User: The target is riboflavin biosynthesis intermediates N-glycosidase.

Target sequence: MDIGSGKGYLASALSNFAPHPFVLDGIQIASMEGFLQSLKFSNPEMQKHVCTLVGRVAKAKGRGKNWQRTGKLYWNGQEIDRFSDDYQQLLNRAFEALYTQNEAARKALLASGDAVLEHSIGKENPKDTVLTRSEFCSRLMRLRERFRKEVRLR

Starting minibinder: MKISEAEVEKLAKEKGMSTEQLRAFVTAMLEQFPHRETEEELFRRIRKFYTAEEIRDIVREAQ

The predicted pose of the binder on its target:
């Protein structure tokens, strides 16, 4: 199943553009896209504002930020190397927070069943994006499997 | 929320951009921040966090 806005209900509901709010480290986040774009801003007020954005507005706000020059991203007062294990753990915490806190997101993820999740429009090179296709789809499929086990135990 | 056209015109002049472009951007921002935000809060965010160039870019992407 190929994830993307405008590709039907389920594919768009799993998109990072979806307006599925969550909280991470006390910060209110309106969408995963808002969170991802916010990582490009070192100013805390700007970062919190970008976290409130969804969809194309969130994406456009982050466009032109040259984080690739240094390889550094920012979260909650910390500078983080894009290629570090610390960044992968931040991504783990963010995806966990979204899908545990947001019932609509979690229901969409579970509704994807056993489908292999793909993101054909996503980038594969971590030098070019804050979230690669692999980083995104692998996290969704791992969370889906964990939530399916939790539903069975109920 | 009702948006004052006079406030849109005022903010467009402050940013040095057309009223039409700013109105399109305000419409896009209303999709981001539904009924829990006042008009004053919306315009404060626009004034504080966006340049005219960013507004033009976002309007292009939202179309």
């Amino acid at each position: 199943m190929d994830i993307g806005s405008g590709k039907g209900y389920l594919a768009s509901a799993l998109s990072n553009f979806a307006p599925h709010p969550f909280v991470l480290d006390g910060i209110q986040i309106a969408s995963m896209e808002g969170f991802l774009q916010s990582l490009k801003f070192s100013n805390p007020e700007m970062q919190k504002h970008v976290c409130t954005l969804v969809g194309r507005v969130a994406k456009a706000k982050g466009r032109g930020k040259n984080w690739q020059r240094t390889g550094k991203l920012y979260w909650n007062g910390q500078e983080i190397d894009r290629f570090s294990d610390d960044y992968q753990q931040l991504l783990n915490r963010a995806f966990e927070a979204l899908y545990t806190q947001n019932e609509a997101a979690r229901k969409a993820l579970l509704a994807s069943g056993d489908a292999v999740l793909e993101h054909s429009i996503g980038k594969e090179n971590p030098k070019d994006t804050v979230l690669t296709r692999s980083e995104f789809c692998s996290r969704l499929m791992r969370l889906r499997e964990r939530f399916r086990k939790e539903v069975r135990l109920r | 929320m009702k948006i004052s056209e006079a406030e849109v015109e005022k903010l467009a002049k402050e940013k040095g951009m057309s009223t039409e472009q700013l109105r399109a951007f305000v419409t896009a921002m209303l999709e981001q921040f539904p009924h829990r935000e006042t008009e004053e809060e919306l315009f404060r965010r626009i004034r504080k966090f966006y340049t005219a160039e960013e507004i033009r870019d976002i309007v292009r992407e939202a179309q």

Expert: All structures and binding changes discussed here come from a computer model's predictions, with nothing measured in a lab.

User: What happens when the binder takes F33S and F49Y together?

Expert: Predicted binding is about the same, so the starting design remains the reference, the best design so far. The binder's loop residue Phe33 rests against target Thr52 and Leu53, and serine gives up those contacts. In helix 3, Tyr49 keeps the phenylalanine's packing against target Glu45, Met46 and His49, along with its backbone hydrogen bond to Lys61. Either ring seems to fit there.

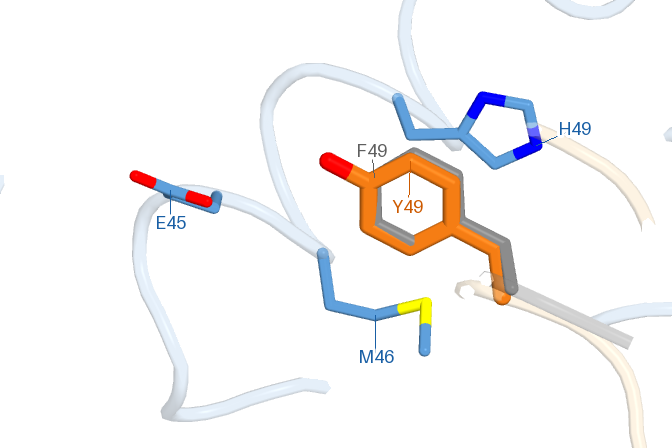
F49Y is shown with the old side chain in gray, the new one in orange, and target Glu45, Met46 and His49 in blue. In every panel, a dashed line is a polar contact in that particular model; a bond that most other predictions lack is treated as absent in the text.

User: How does the replacement E61G fare?

Expert: The calculation sees little difference, and the reference stays. Glu61, in the binder's helix 4, lies against target Arg63 and forms a salt bridge with it, whereas glycine only grazes target Arg56. That charge pair appears dispensable in this design.

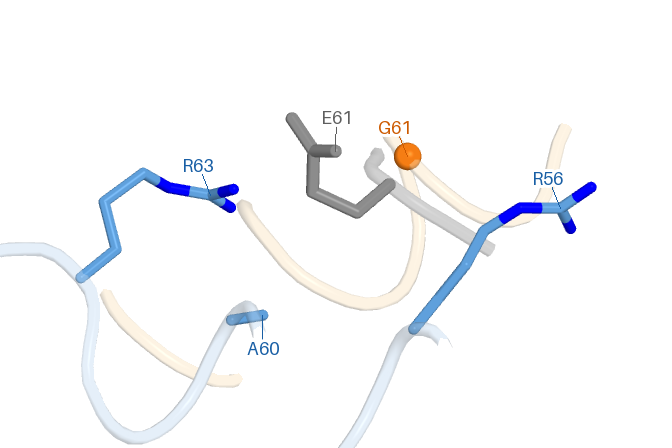
E61G is shown with target Arg56, Ala60 and Arg63.

User: What about M29L with F49I?

Expert: This variant is far less likely to bind, by the model. In the reference, Met29 of binder helix 2 just brushes target Leu53 and Val57, while binder Phe49 sits against target Glu45, Met46 and His49. The variant cannot be placed reliably, so its contacts are unknown. Trading a flat ring for a branched side chain is a plausible cause, but the replacements are not tested separately.

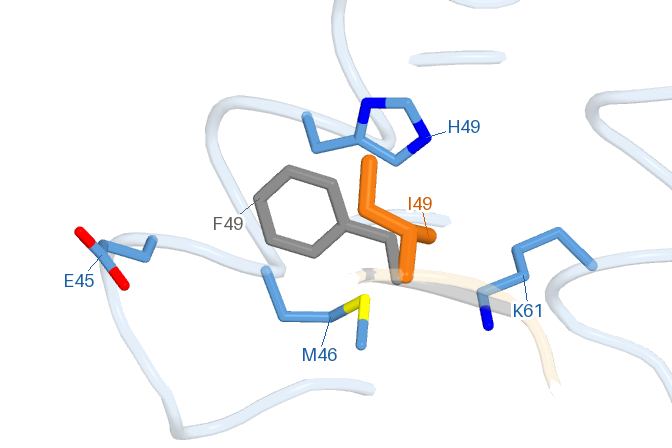
F49I is laid onto the reference pose, beside target Glu45, Met46, His49 and Lys61.

User: And E61W?

Expert: It is predicted to bind about as well as the reference and is not kept. The salt bridge to target Arg63 disappears, but the tryptophan spreads across target Lys59, Ala60 and Arg63. The wider contact brings no evident benefit.

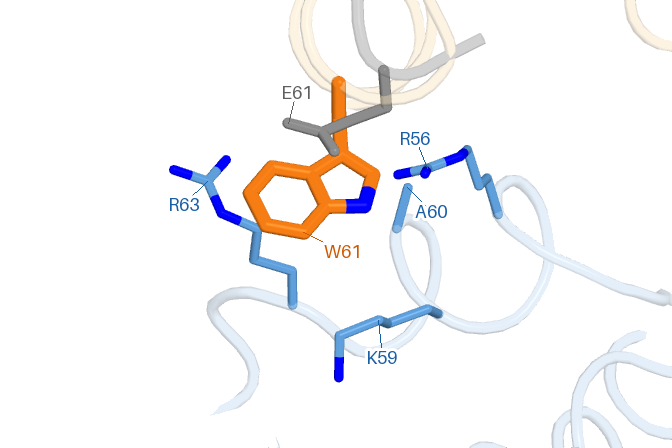
E61W appears with target Arg56, Lys59, Ala60 and Arg63.

User: What do T27E and E54D do together?

Expert: They are predicted to improve binding, and this variant becomes the reference. Binder position 27, in helix 2, has no lasting target contact before or after. In helix 4, the shorter Asp54 retains the glutamate's packing and salt bridge with target Lys61. Elsewhere, binder Arg45 loses its hydrogen bond to target His49. These contacts do not explain the gain, and neither replacement can be credited alone.

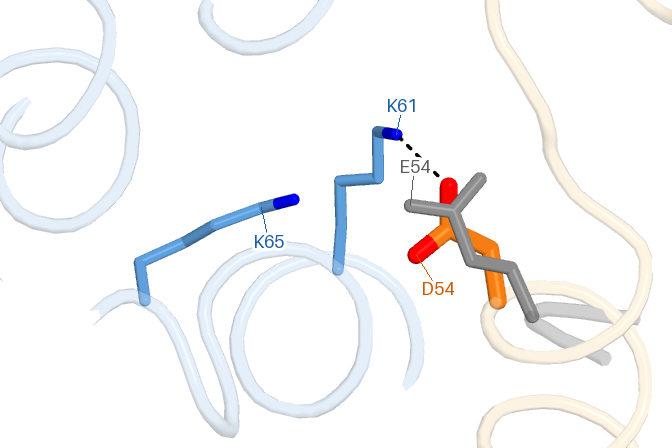
E54D is shown beside target Lys61 and Lys65.

User: How does Y50T compare with that reference?

Expert: It is predicted to bind much more weakly. Tyr50, in the loop between binder helices 3 and 4, hydrogen-bonds to target His49 and presses against both His49 and Lys61. With threonine, the model finds no dependable arrangement of the complex. Threonine also has a hydroxyl, but probably lacks the reach and surface of the tyrosine ring.

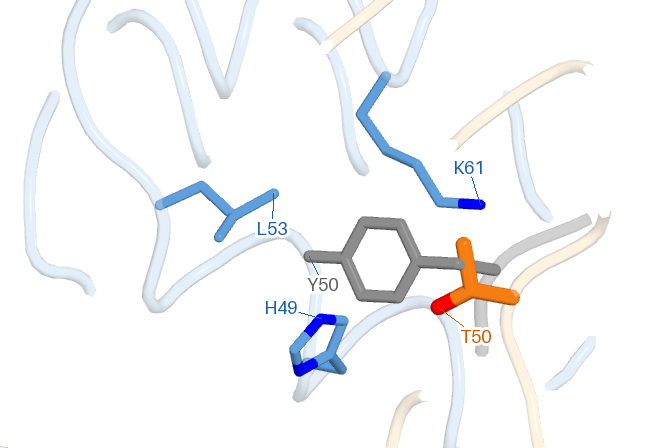
Y50T is overlaid on the reference pose, with target His49, Leu53 and Lys61.

User: What is the result for F49D?

Expert: The calculation strongly disfavors it. The binder loses the ring that covers target Glu45, Met46 and His49, and its position becomes uncertain. Aspartate offers little nonpolar surface to the methionine and would bring a negative charge near the glutamate, either of which could matter.

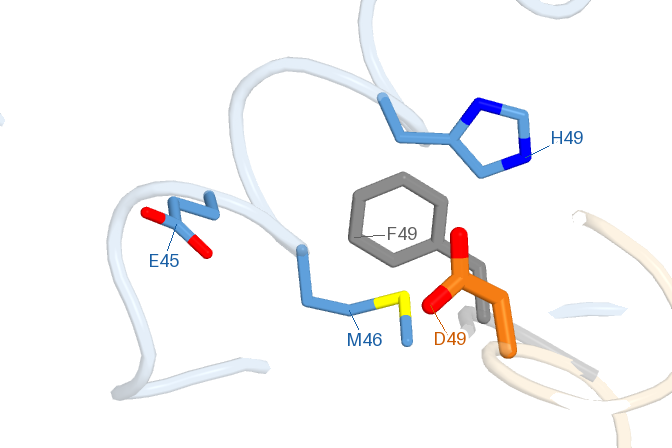
F49D is shown with target Glu45, Met46 and His49.

User: What does Y50M do?

Expert: It is predicted to impair binding severely. The tyrosine's contacts with target His49 and Lys61 give way to a complex too uncertain to read. Methionine is long and hydrophobic but has neither ring nor hydroxyl, which suggests that a greasy side chain alone is not enough here.

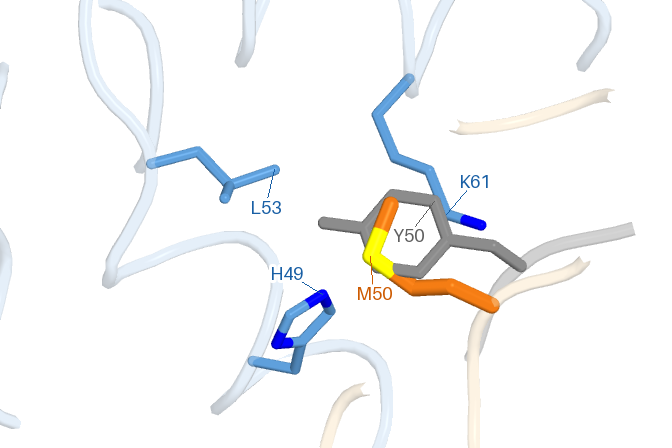
Y50M appears beside target His49, Leu53 and Lys61.

User: And the replacement R45M?

Expert: This variant is predicted to bind more tightly and becomes the reference. Arg45, in binder helix 3, leans on target His49 but no longer hydrogen-bonds to it, and methionine preserves that packing. Binder Phe33 now also reaches target His49, while binder Gln32 loses touch with target Leu53. An uncharged, flexible side chain may suit a position whose remaining role is packing.

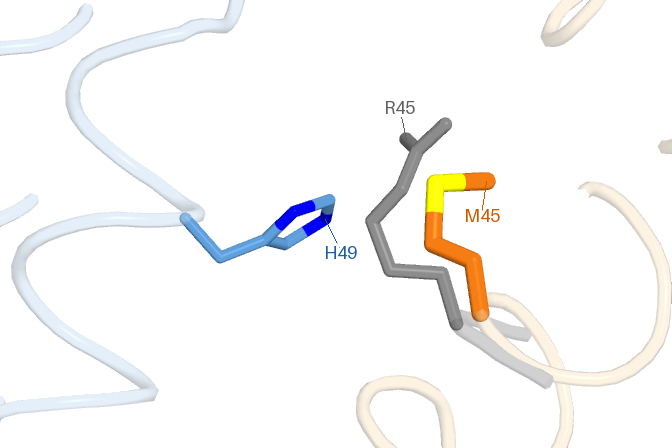
R45M is shown next to target His49.

User: How does Q32K turn out?

Expert: By the model, it is much less likely to bind. Gln32, in binder helix 2, hydrogen-bonds to the backbone of target Val54 and lies against Val57. Lysine keeps the Val57 contact but loses the bond. It also adds positive charge near a target stretch rich in lysine and arginine, which may deepen the penalty.

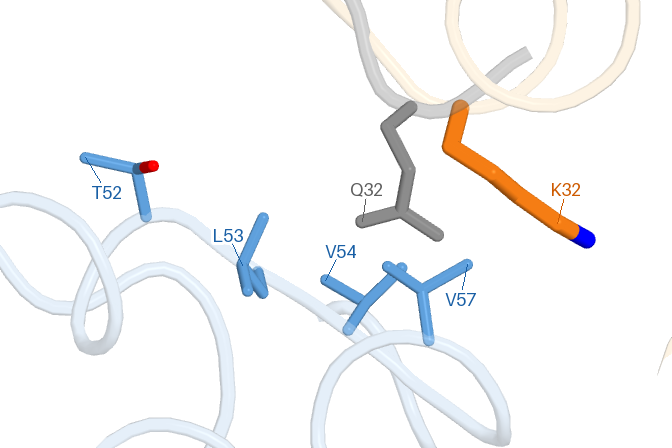
Q32K is shown with target Thr52, Leu53, Val54 and Val57.

User: What about Q32L at the same position?

Expert: It is predicted to bind more weakly, though the drop is smaller than with lysine. Leucine still touches target Val57, but its side chain cannot hydrogen-bond to the Val54 backbone. Both variants keep the packing and lose the bond, which points to the glutamine's amide as the useful feature.

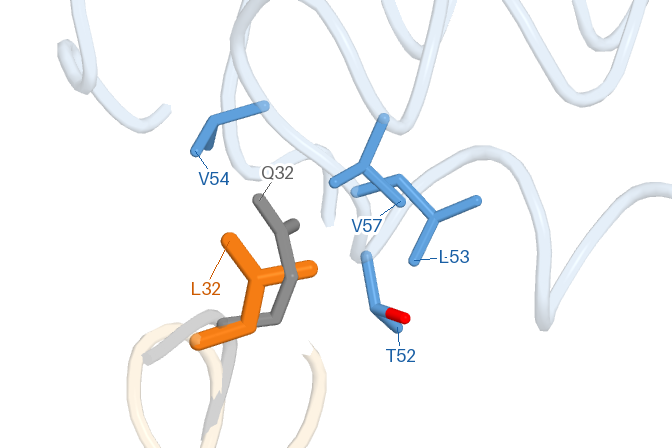
Q32L is shown with target Thr52, Leu53, Val54 and Val57.

User: What happens with K48N?

Expert: The replacement is disfavored by the calculation. Lys48, in binder helix 3, forms a salt bridge with target Glu45, while asparagine makes no consistent contact. It is both shorter and neutral, so the missing charge pair is the likely cause.

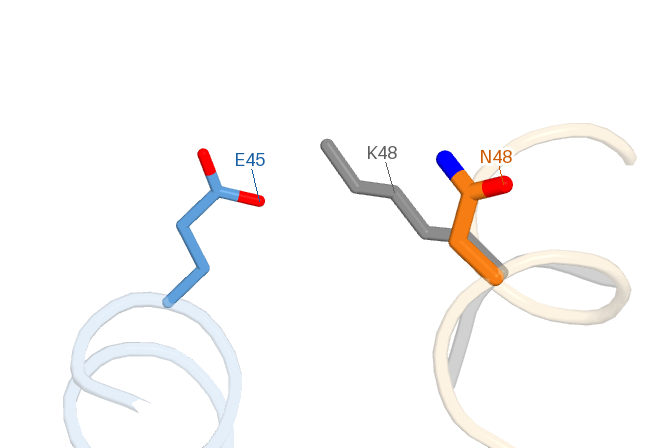
K48N appears with target Glu45.

User: How does A62V fare?

Expert: It is favored by the calculation and joins T27E, E54D and R45M in the reference. Ala62, in binder helix 4, has no regular contact with the target, and valine only skims target Arg56 and Val57. Its neighbor, binder Glu61, gains packing against target Arg56 and a salt bridge to Lys59, while ceasing to pack against Arg63. The benefit may come from this local adjustment as well as from the added nonpolar bulk.

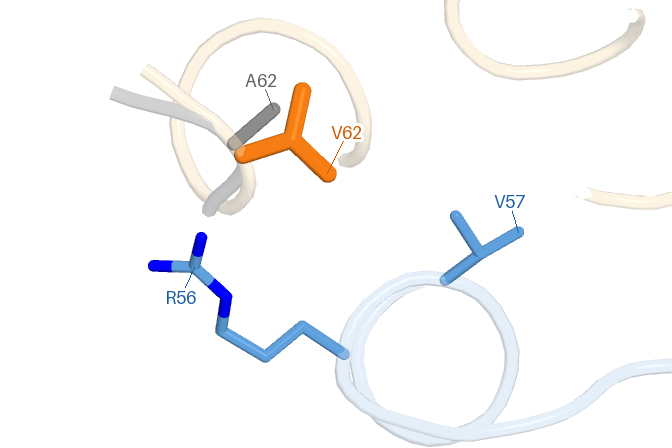
A62V is shown beside target Arg56 and Val57.

User: And E37K?

Expert: Predicted binding is essentially unchanged, so the reference stands. This binder loop position makes no stable target contact with either charge, which probably explains its tolerance. Binder Phe33 loses its contact with target His49 at no apparent cost.

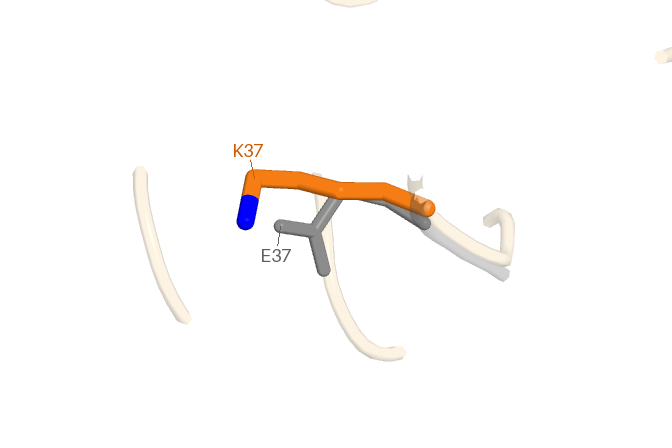
E37K is shown with no target residue near enough to draw.

User: What comes of combining Q32G and F33P?

Expert: The pair is predicted to impair binding, and the binder shifts on the target. Gly32 loses the glutamine's hold on target Val54 and Val57 and only brushes Pro19. Pro33 meets target Pro19, Pro21 and Val54, where the phenylalanine lay against His49, Thr52 and Leu53.

Binder His35, Arg36 and Glu37 pick up contacts with target Thr52, Gln28 and His49, respectively. Meanwhile, binder Phe49 stops packing against target His49, binder Asp54 stops packing against target Lys61, and binder Glu61 loses its salt bridge to target Lys59. Glycine and proline may reshape the end of helix 2, though their effects cannot be separated.

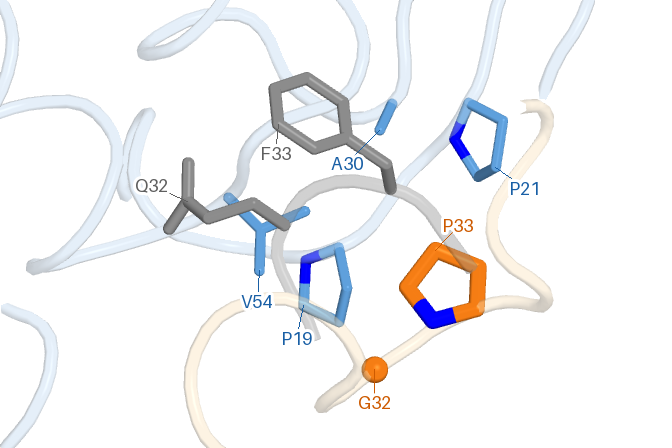
Q32G and F33P are shown with the old binder laid onto the new pose, near target Pro19, Pro21, Ala30 and Val54.

User: What about F49V with E61L?

Expert: This variant is predicted to bind far more weakly, and it has no trustworthy placement. It removes the ring against target Glu45, Met46 and His49, plus the binder's salt bridges to target Lys59 and Arg63. Earlier variants make the ring the stronger suspect, but binder Glu61 now has different contacts and could contribute too.

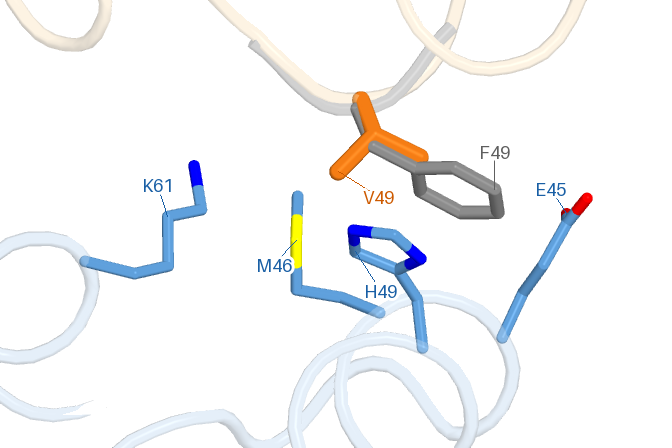
F49V is shown with target Glu45, Met46, His49 and Lys61.

User: What does I58Y do?

Expert: It makes the design less likely to bind, by the model. Ile58, in binder helix 4, nestles against target Val57 and Ala60. Tyrosine keeps both and adds Arg56. Binder Gln32, Asp57 and Glu61 gain packing against target Val54, Arg63 and Lys59, respectively, while binder Phe33 loses target His49. The added contacts do not explain the decline, though a large ring may fit this small nonpolar patch less well.

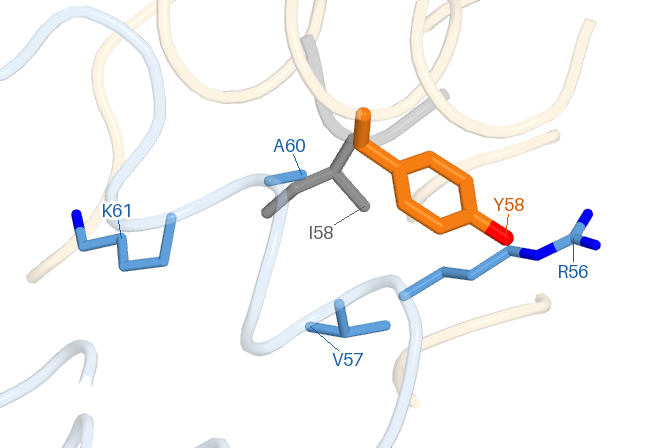
I58Y appears with target Arg56, Val57, Ala60 and Lys61.

User: How does Y50D compare?

Expert: It is heavily disfavored by the calculation. The tyrosine that engages target His49 and Lys61 is gone, and no convincing complex emerges. Aspartate could in principle pair with lysine, but like threonine and methionine, it apparently cannot stand in for a ring tipped with a hydroxyl.

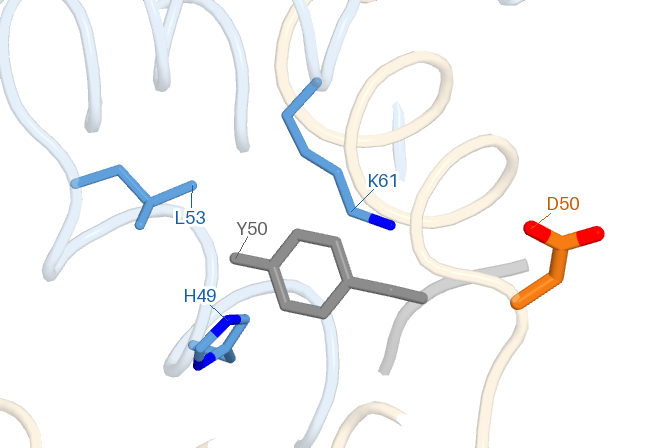
Y50D is laid onto the reference pose, beside target His49, Leu53 and Lys61.

User: And I58L?

Expert: It is predicted to impair binding greatly. Leucine touches target Val57 and Ala60 just as isoleucine does, and the only loss is the salt bridge from binder Glu61 to target Lys59. That hardly accounts for so large a drop. Isoleucine branches closer to the backbone than leucine, and its exact shape may matter.

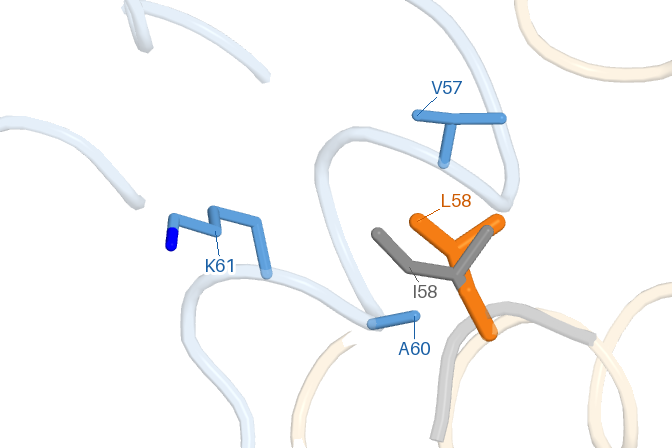
I58L is shown with target Val57, Ala60 and Lys61.

User: Which design ranks best overall?

Expert: The variant carrying T27E, R45M, E54D and A62V does. It is predicted to bind much more tightly than the starting design, and the model is confident of its interface.

Its sequence: MKISEAEVEKLAKEKGMSTEQLRAFVEAMLEQFPHRETEEELFRMIRKFYTAEDIRDIVREVQ

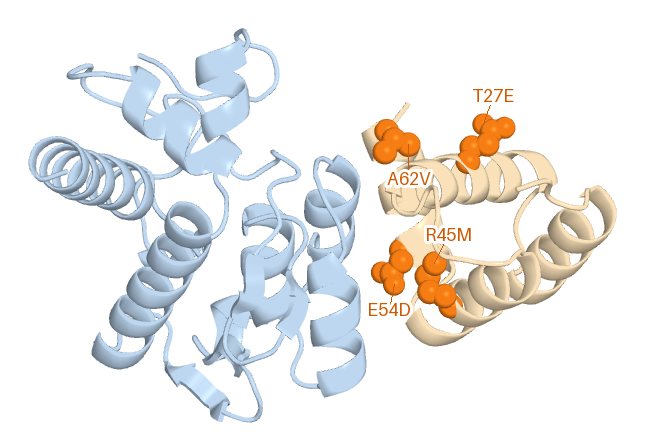
The final complex is shown with the target in pale blue, the binder in pale orange, and side chains that differ from the start as orange spheres.

User: What does this target want from a binder?

Expert: The predictions favor aromatic side chains at binder positions 49 and 50. Phenylalanine at 49 covers target Glu45, Met46 and His49, and tyrosine appears acceptable there too. Tyrosine at 50 hydrogen-bonds to target His49 and lies against Lys61. They also favor glutamine at binder position 32, bonding to the backbone of target Val54, and isoleucine at 58, against target Val57 and Ala60.

Around that core, the preferred design pairs opposite charges: binder Lys48 with target Glu45, and binder Asp54 with target Lys61 and Lys65, although E54D is only assessed together with T27E. Nonpolar methionine at binder position 45 and valine at 62 each improve predicted binding. Binder positions 33, 37 and 61 look more forgiving, at least in some backgrounds.

The predictions argue against removing the ring at binder position 49 or 50, giving up the amide at 32 or the positive charge at 48, and placing glycine and proline together at 32 and 33. At 58 they disfavor both the bulky tyrosine and the closely related leucine, so keeping the same contact partners is no guarantee of keeping predicted binding.